Designing a nanobody against a Photobacterium PRD domain-containing protein

Our target is a PRD domain-containing protein from Photobacterium, and the sequence here may represent just one domain of it. The site is mostly helical, with some adjoining loops. It offers a stretch rich in methionines and acidic residues, and a helix that mixes greasy side chains with small polar ones.

Here is the target: MKERLQLLQEAAVISAESANRCHKISELIETRLKVDTENEQFQMLIIHLARAFDRINNGAPIDHGMDDEMFAEIMMDPIFPQVDILNREIIRIMNVVVPKAENSFFLSNILSLYYSVSEEA

And here is the starting nanobody: EVQLVESGGGLVRAGGSLRLSCAASLRFDLRFVRAVGWFRQDPGKEREFVAAIKWFSGSTSYPDSVKGRFTISKDNARNAVYLQMNNLKPEDTAVYYCAVLPFRSTSEDDYRYWGQGTQVTVSS

A model of the two together, with the target as the first chain:
Amino acid sequence: MKERLQLLQEAAVISAESANRCHKISELIETRLKVDTENEQFQMLIIHLARAFDRINNGAPIDHGMDDEMFAEIMMDPIFPQVDILNREIIRIMNVVVPKAENSFFLSNILSLYYSVSEEA
Amino acid sequence: EVQLVESGGGLVRAGGSLRLSCAASLRFDLRFVRAVGWFRQDPGKEREFVAAIKWFSGSTSYPDSVKGRFTISKDNARNAVYLQMNNLKPEDTAVYYCAVLPFRSTSEDDYRYWGQGTQVTVSS
Repeated sequence: MKERLQLLQEAAVISAESANRCHKISELIETRLKVDTENEQFQMLIIHLARAFDRINNGAPIDHGMDDEMFAEIMMDPIFPQVDILNREIIRIMNVVVPKAENSFFLSNILSLYYSVSEEA
Repeated sequence: EVQLVESGGGLVRAGGSLRLSCAASLRFDLRFVRAVGWFRQDPGKEREFVAAIKWFSGSTSYPDSVKGRFTISKDNARNAVYLQMNNLKPEDTAVYYCAVLPFRSTSEDDYRYWGQGTQVTVSS
């Protein structure tokens, strides 16, 4: 994961700070979920977080979150409490105020990753 | 509101081909579901399963009636799913719908968020 983040930073796709914070986040997720770094959903989650960090830090967060009906389905999922706990730890590492719209996609992507790992196991 | 939109239907002669598309609305990303499925229905009859794809594994399933003729695929970049239908037969005539299977579903019969459908008509 570190090498992928470095490549994206060198290509100016993400900032140096987002690469550094998302490397720490990727280590947290890898330890918590025991996910393979080649897992496509894991890679997409990390890239999503890095791009979101840059949007928030540049004062241009997304305006509209996930569809309300779809987000209600996600919040009703039996594993949502675990997702919410991990999300709070991720936000702490990001060290920025995450708007509700951005956070709805954080929670959704994390839930998706939990199921991706489950399906591979 | 979640919306799935089917397209690509039409009139085709027996033995022909069509490619159906299922596109999700901007705020709904198909990687937030367990599976996407295609179904078909004639008026007054029950919906028939046609194809499904599990989003992460790419694992596909088909009933015997279409196996070898129909292929489901996904496109992450376009947030869409496709159904390639080859060697079409008059019995394939139906309205075709796509729907999604949520992560929390415990049954493979629990498809939700049905689209409006697209008509496929196969003339003999």

Numbering runs sequentially along each chain and follows no antibody scheme. Every structure and every shift in binding is computed, and none is measured.

At the start, all three binder loops reach the target. CDR1 brings R27, F28, R31 and F32, CDR2 brings F56, and CDR3 brings F103, R104, R112 and Y113. Each variant is made from the best design so far, the current lead, and compared with it.

We begin in CDR3 with R104I. For this variant, predicted affinity falls sharply relative to the current lead. The arginine forms a salt bridge with target E73 and lies against target M76 and D77. Isoleucine is shorter and uncharged, so it probably has little to offer that acidic patch, and no reliable bound arrangement emerges.

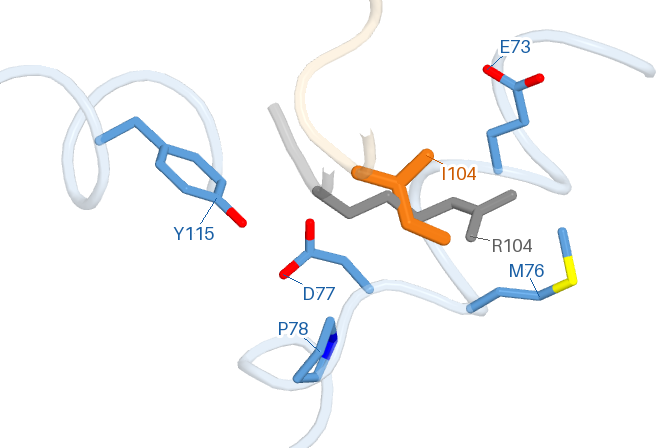
R104I beside target E73, M76 and D77, with the old side chain in gray, the new one in orange and target residues in blue. Each close-up shows one of several predicted models, with close polar atoms joined by dashes; the discussion ignores those that don't recur across predictions.

Now R104W against the current lead: far weaker, by prediction. Tryptophan has plenty of surface to lay against a methionine, but it cannot form the salt bridge to target E73. The binder cannot be placed with confidence, which suggests that bulk is no substitute for charge.

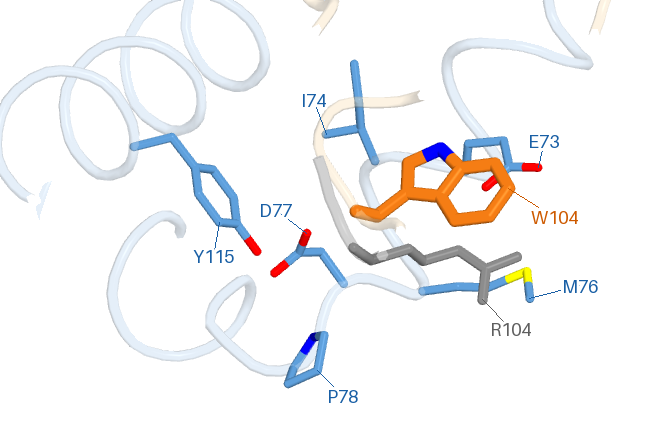
R104W laid onto the earlier design's pose, near target E73, I74, M76 and D77.

For R104Y, the computation gives much weaker binding. Tyrosine could in principle donate a hydrogen bond to target E73 or D77, yet the pose is again uncertain. A neutral donor apparently cannot do the arginine's job.

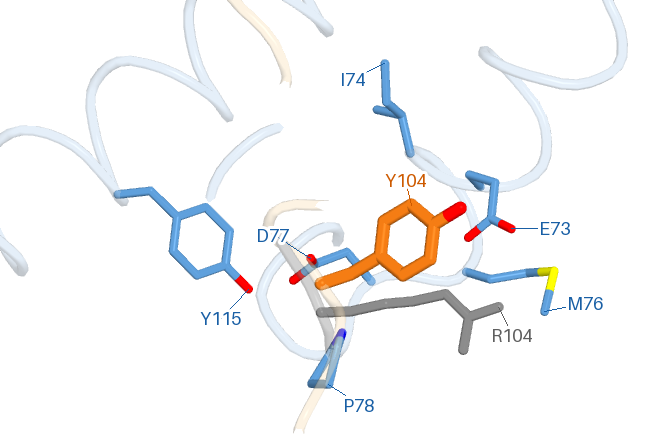
R104Y laid onto the earlier design's pose, near target E73, M76, D77 and P78.

Next we pair F28Y in CDR1 with F56Y in CDR2. The modelled interface is plausibly less stable. Binder position 28 rests on target M70 either way. At binder position 56, tyrosine keeps target Q41 and S112 and adds a hydrogen bond to S112, but loses S116. Burying hydroxyls may cost more than that bond repays, though we cannot say which replacement is responsible.

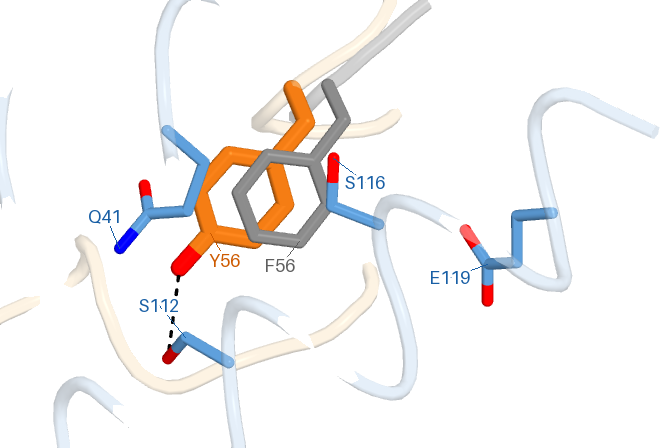
F56Y among target Q41, S112, S116 and E119.

With F32K in CDR1, predicted affinity drops steeply. The phenylalanine nestles among target M66, M70, F105, S108 and N109, whereas the lysine variant has no trustworthy placement. The likely difficulty is putting a charge into a largely nonpolar hollow while removing the ring that fills it.

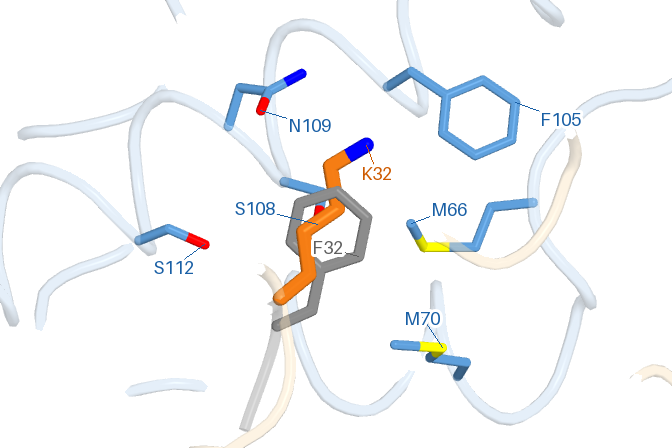
F32K among target M66, M70, F105, S108 and N109.

One position earlier, R31W versus the current lead: predicted to be much weaker. The arginine lies along target M44 and hydrogen-bonds to target N109. A rigid indole probably cannot reproduce that combination of flexible stem and polar tip, although the variant's pose is too uncertain to show us its contacts.

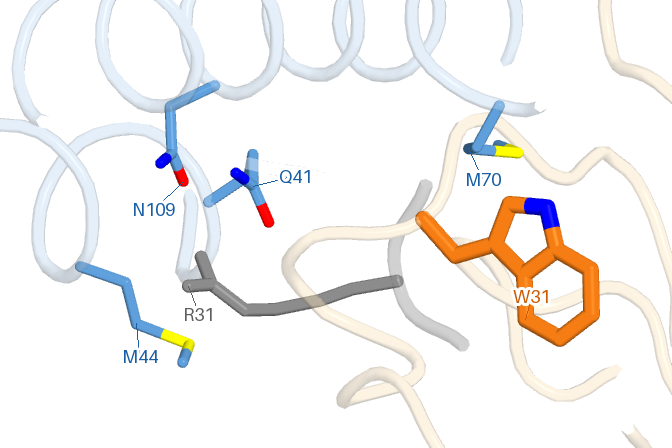
R31W laid onto the earlier design's pose, near target Q41, M44 and N109.

Staying in CDR1, F32I is computed to bind more weakly. Isoleucine keeps target M70 but trades the ring's other partners for I74, L111 and S112. Around it, binder R27 picks up target M66, and binder D29 and R31 hydrogen-bond to target S108 and Q41, respectively. Meanwhile, binder F103 loses target L111 and S112. The smaller side chain seems to shift the fit at CDR3's expense, and the starting design remains the current lead.

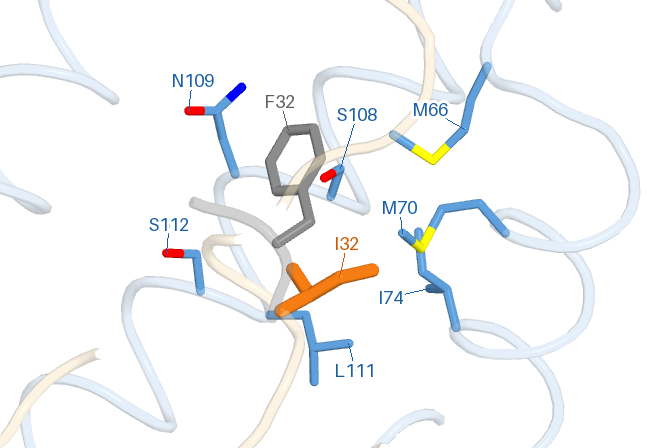
F32I with target M66, M70, I74, L111 and S112.

After Y113F in CDR3, the modelled interface is plausibly far more stable. The ring still sits against target E69 and E73, while the hydrogen bond to E73 goes with the hydroxyl. Elsewhere, binder Q3 in the framework now touches and hydrogen-bonds to target D67, and binder R27 meets target M66. Perhaps the hydroxyl adds little at a glutamate already paired with arginines, and removing it lets the binder settle better. We carry Y113F forward.

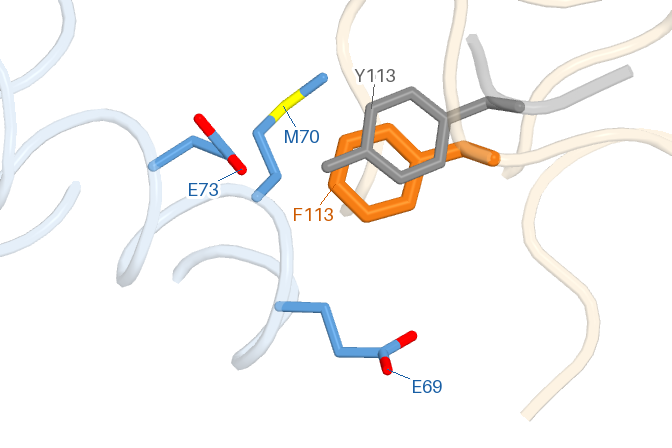
Y113F beside target E69, M70 and E73.

For the F56L variant in CDR2, predicted affinity rises over this new lead. Phenylalanine here touches target Q41, S112, Y115, S116 and E119, and leucine keeps all but S112. The backbone of binder R31 also loses its hydrogen bond to target S112, and binder F32 comes away from target M70. Leucine may fit the helix more comfortably, but the contacts alone do not explain the gain. F56L joins the current lead.

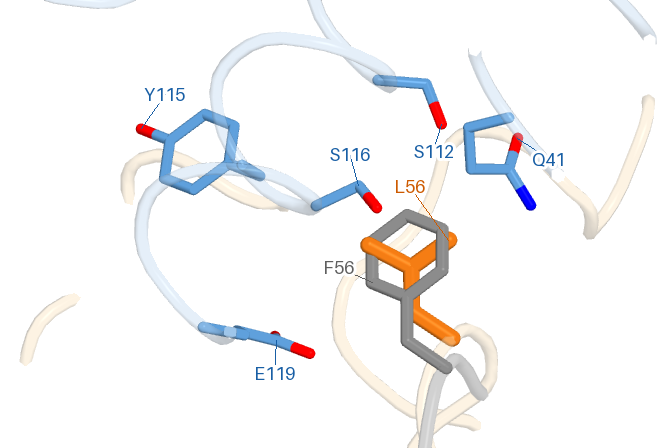
F56L among target Q41, S112, Y115, S116 and E119.

Now D29R with V33T, both in CDR1, against the current lead: stronger, in the prediction. Binder D29 only grazes target M70, while the arginine reaches target F105. Binder position 33 just brushes M70 before and after. Binder R31 gains a hydrogen bond to target Q41, and binder F32 gives up target F105. Exchanging a negative charge for a positive one may suit this acidic target, but neither replacement is tested alone. Both go forward.

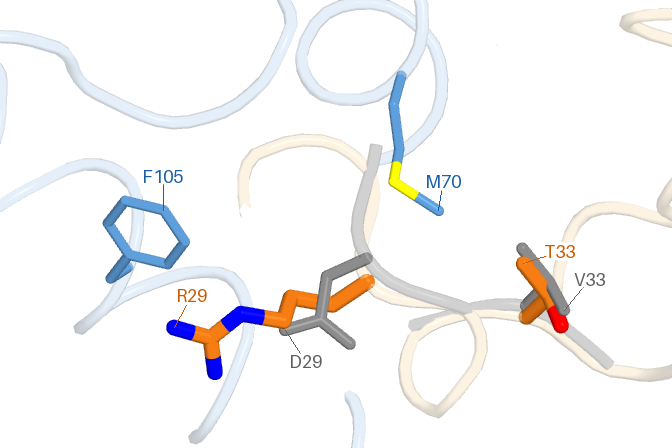
D29R and V33T with target M70 and F105.

We return to F32I in this altered loop, and the computed result is weaker binding. The phenylalanine now touches target M66, S108, N109 and S112. Isoleucine keeps M66 and S108 and adds M70, but loses the others. The backbone of binder R31 gains a hydrogen bond to target S112, while that of binder F103 loses its bond to target Y115. Once more, a smaller residue here seems to unsettle CDR3.

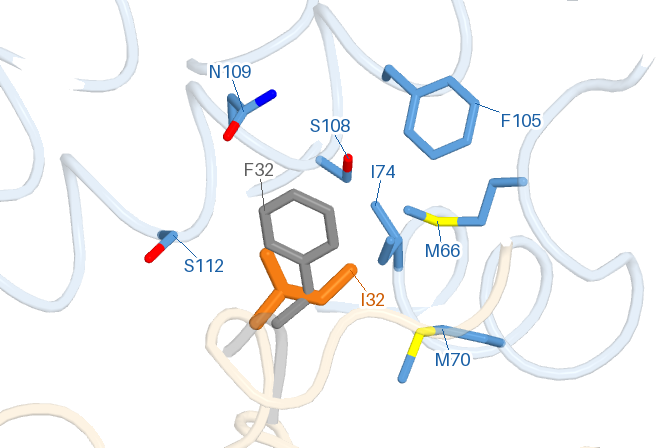
F32I with target M66, M70, S108, N109 and S112.

With L26F in CDR1 and R104S in CDR3, the predicted interface is plausibly much less stable. Binder position 26 goes from skimming target F105 to skimming E119. The serine leaves target E73, M76 and D77 altogether, instead touching target H48 and making backbone hydrogen bonds to H48 and N109. Binder F103 loses target L111 and its hydrogen bond to Y115. Such different partners suggest that the binder has moved. The missing salt bridge is the natural suspect, though the replacements are not separated.

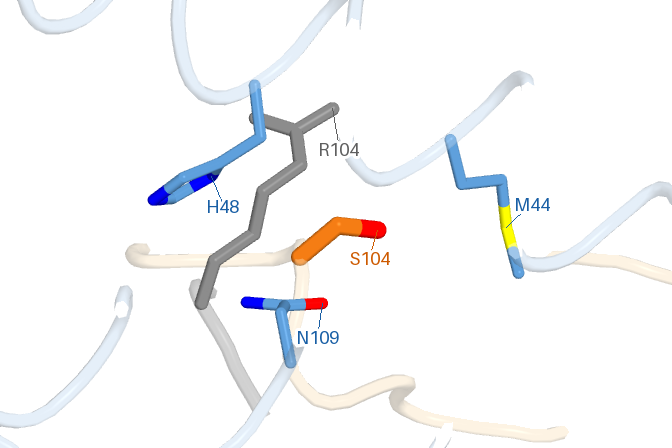
R104S, with the old binder laid onto the new pose, near target M44, H48 and N109.

For R104L, expected affinity falls far below that of the current lead. Here the arginine pairs with target E73, rests on M76 and D77, and makes a backbone hydrogen bond to D77. Leucine might suit the methionine, but it cannot complement the acids, and no convincing pose appears.

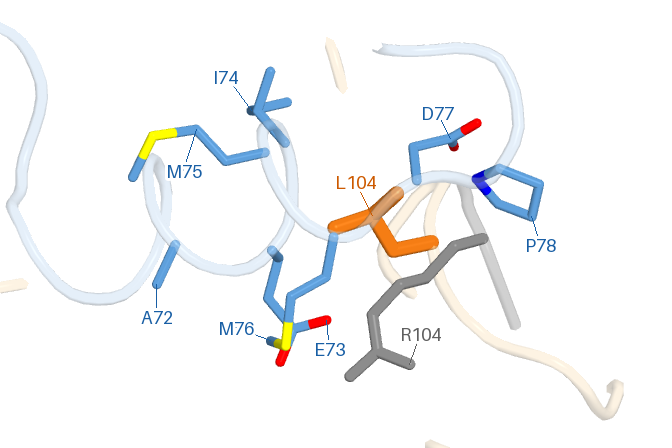
R104L laid onto the earlier design's pose, near target E73, M76 and D77.

Back in CDR1, F32V compared with the current lead: weaker, as modelled. Valine touches target M70 and S108, giving up the ring's contacts with M66, N109 and S112. The backbone hydrogen bond from binder R31 to target S112 returns, and the one from binder F103 to target Y115 goes. Being hydrophobic is apparently not enough without the breadth of the ring.

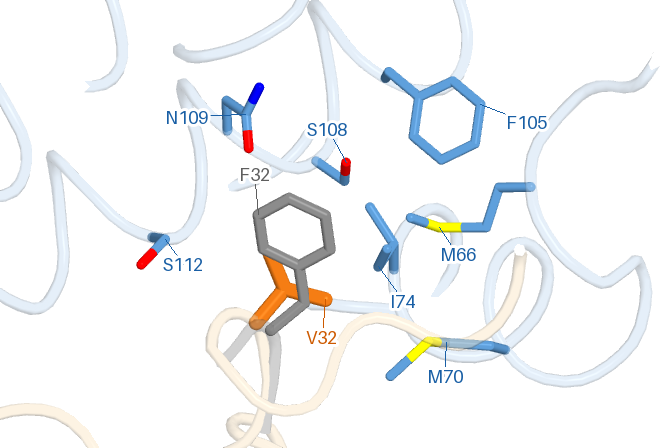
F32V with target M66, M70, S108, N109 and S112.

For R29F in CDR1 together with F103N in CDR3, computed binding is far weaker. In the current lead, binder R29 leans on target F105, while binder F103 covers target L111, S112 and Y115. The variant cannot be positioned reliably. A small polar asparagine would plausibly leave that helical surface poorly covered, but either replacement could contribute.

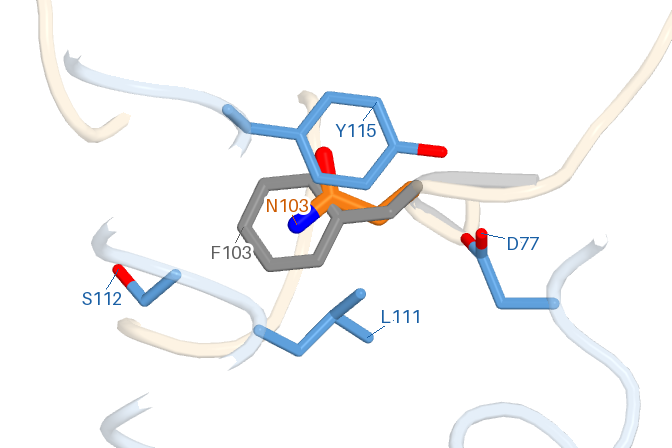
F103N laid onto the earlier design's pose, near target D77, L111, S112 and Y115.

After L56F in CDR2 and F113N in CDR3, the modelled interface is plausibly less stable. Binder position 56 regains target S112. The asparagine hydrogen-bonds to target E69 but lacks the ring's packing against E69 and E73. Binder R31 recovers its backbone bond to target S112 and binder F32 regains target M70, while binder F103 loses its bond to target Y115. Since L56F undoes an earlier gain, we cannot pin the loss on the asparagine alone.

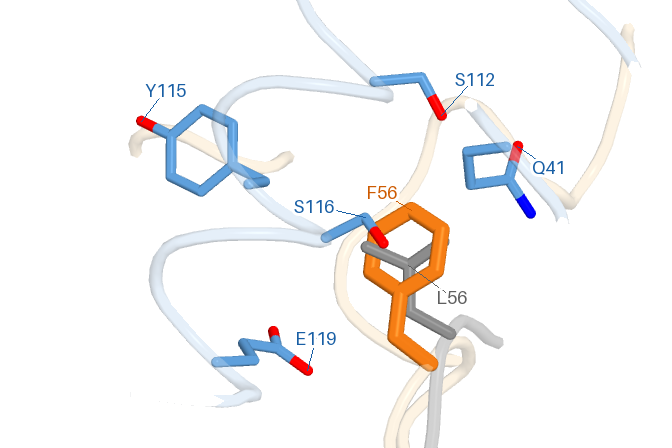
L56F among target Q41, S112, Y115, S116 and E119.

For the R112K variant in CDR3, predicted affinity stays about level. Lysine, like arginine, lies against target E73 and forms a salt bridge with it, so a positive charge on a long side chain appears sufficient. With no clear gain, the current lead keeps its arginine.

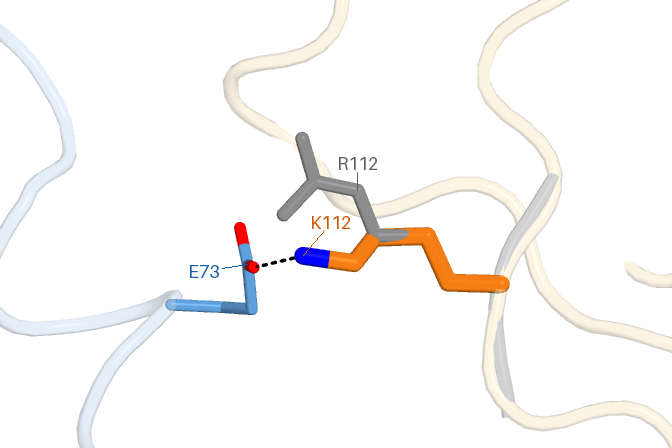
R112K beside target E73.

R27F in CDR1 versus the current lead: roughly equivalent, by prediction. The hydrogen bond to target D67 runs from backbone to backbone and survives the replacement. The ring adds contacts with target H64 and M66 without evident benefit, suggesting that the main chain matters more here. The current lead is unchanged.

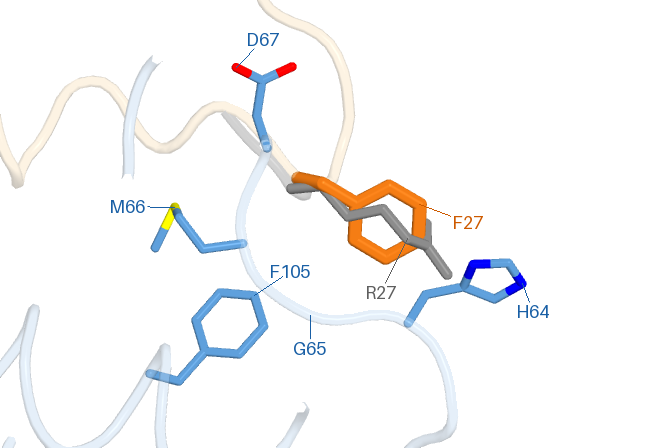
R27F near target H64, G65, M66 and D67.

The best design overall therefore carries D29R, V33T, F56L and Y113F, and it is predicted to bind far better than the starting nanobody, with a confidently modelled interface.

Here is its sequence: EVQLVESGGGLVRAGGSLRLSCAASLRFRLRFTRAVGWFRQDPGKEREFVAAIKWLSGSTSYPDSVKGRFTISKDNARNAVYLQMNNLKPEDTAVYYCAVLPFRSTSEDDYRFWGQGTQVTVSS

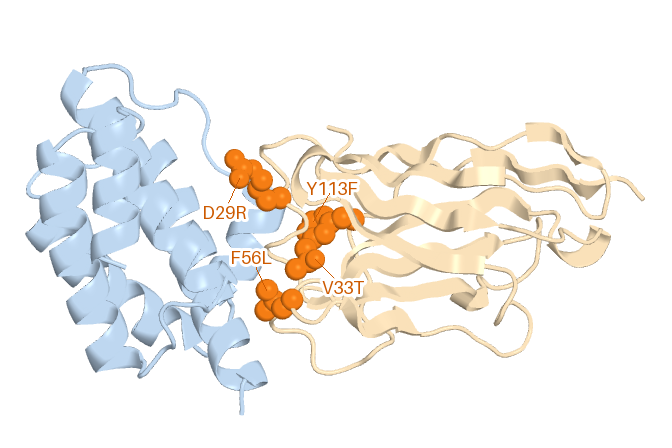
The whole final complex, with the target in pale blue, the binder in pale orange and side chains that differ from the start as orange spheres.

So what does this target want? The predictions favor positive charge facing target E73, above all arginine at binder position 104, with either arginine or lysine at 112. They favor phenylalanine at binder position 32, between target M66 and the helix bearing S108 and N109, and arginine over tryptophan at binder position 31. Binder F103 looks worth keeping against target L111 and Y115, although that evidence comes from a paired replacement.

Around that core, the predictions prefer phenylalanine to tyrosine at binder position 113, leucine to phenylalanine at 56, and R29 with T33 as a pair, while position 27 accepts arginine or phenylalanine. They argue against neutral replacements at 104, and against lysine or smaller branched side chains at 32. They also caution against choosing a polar group just for its hydrogen bond, since at binder positions 56 and 113 the favored side chains are nonpolar, even though many of their target neighbors are polar.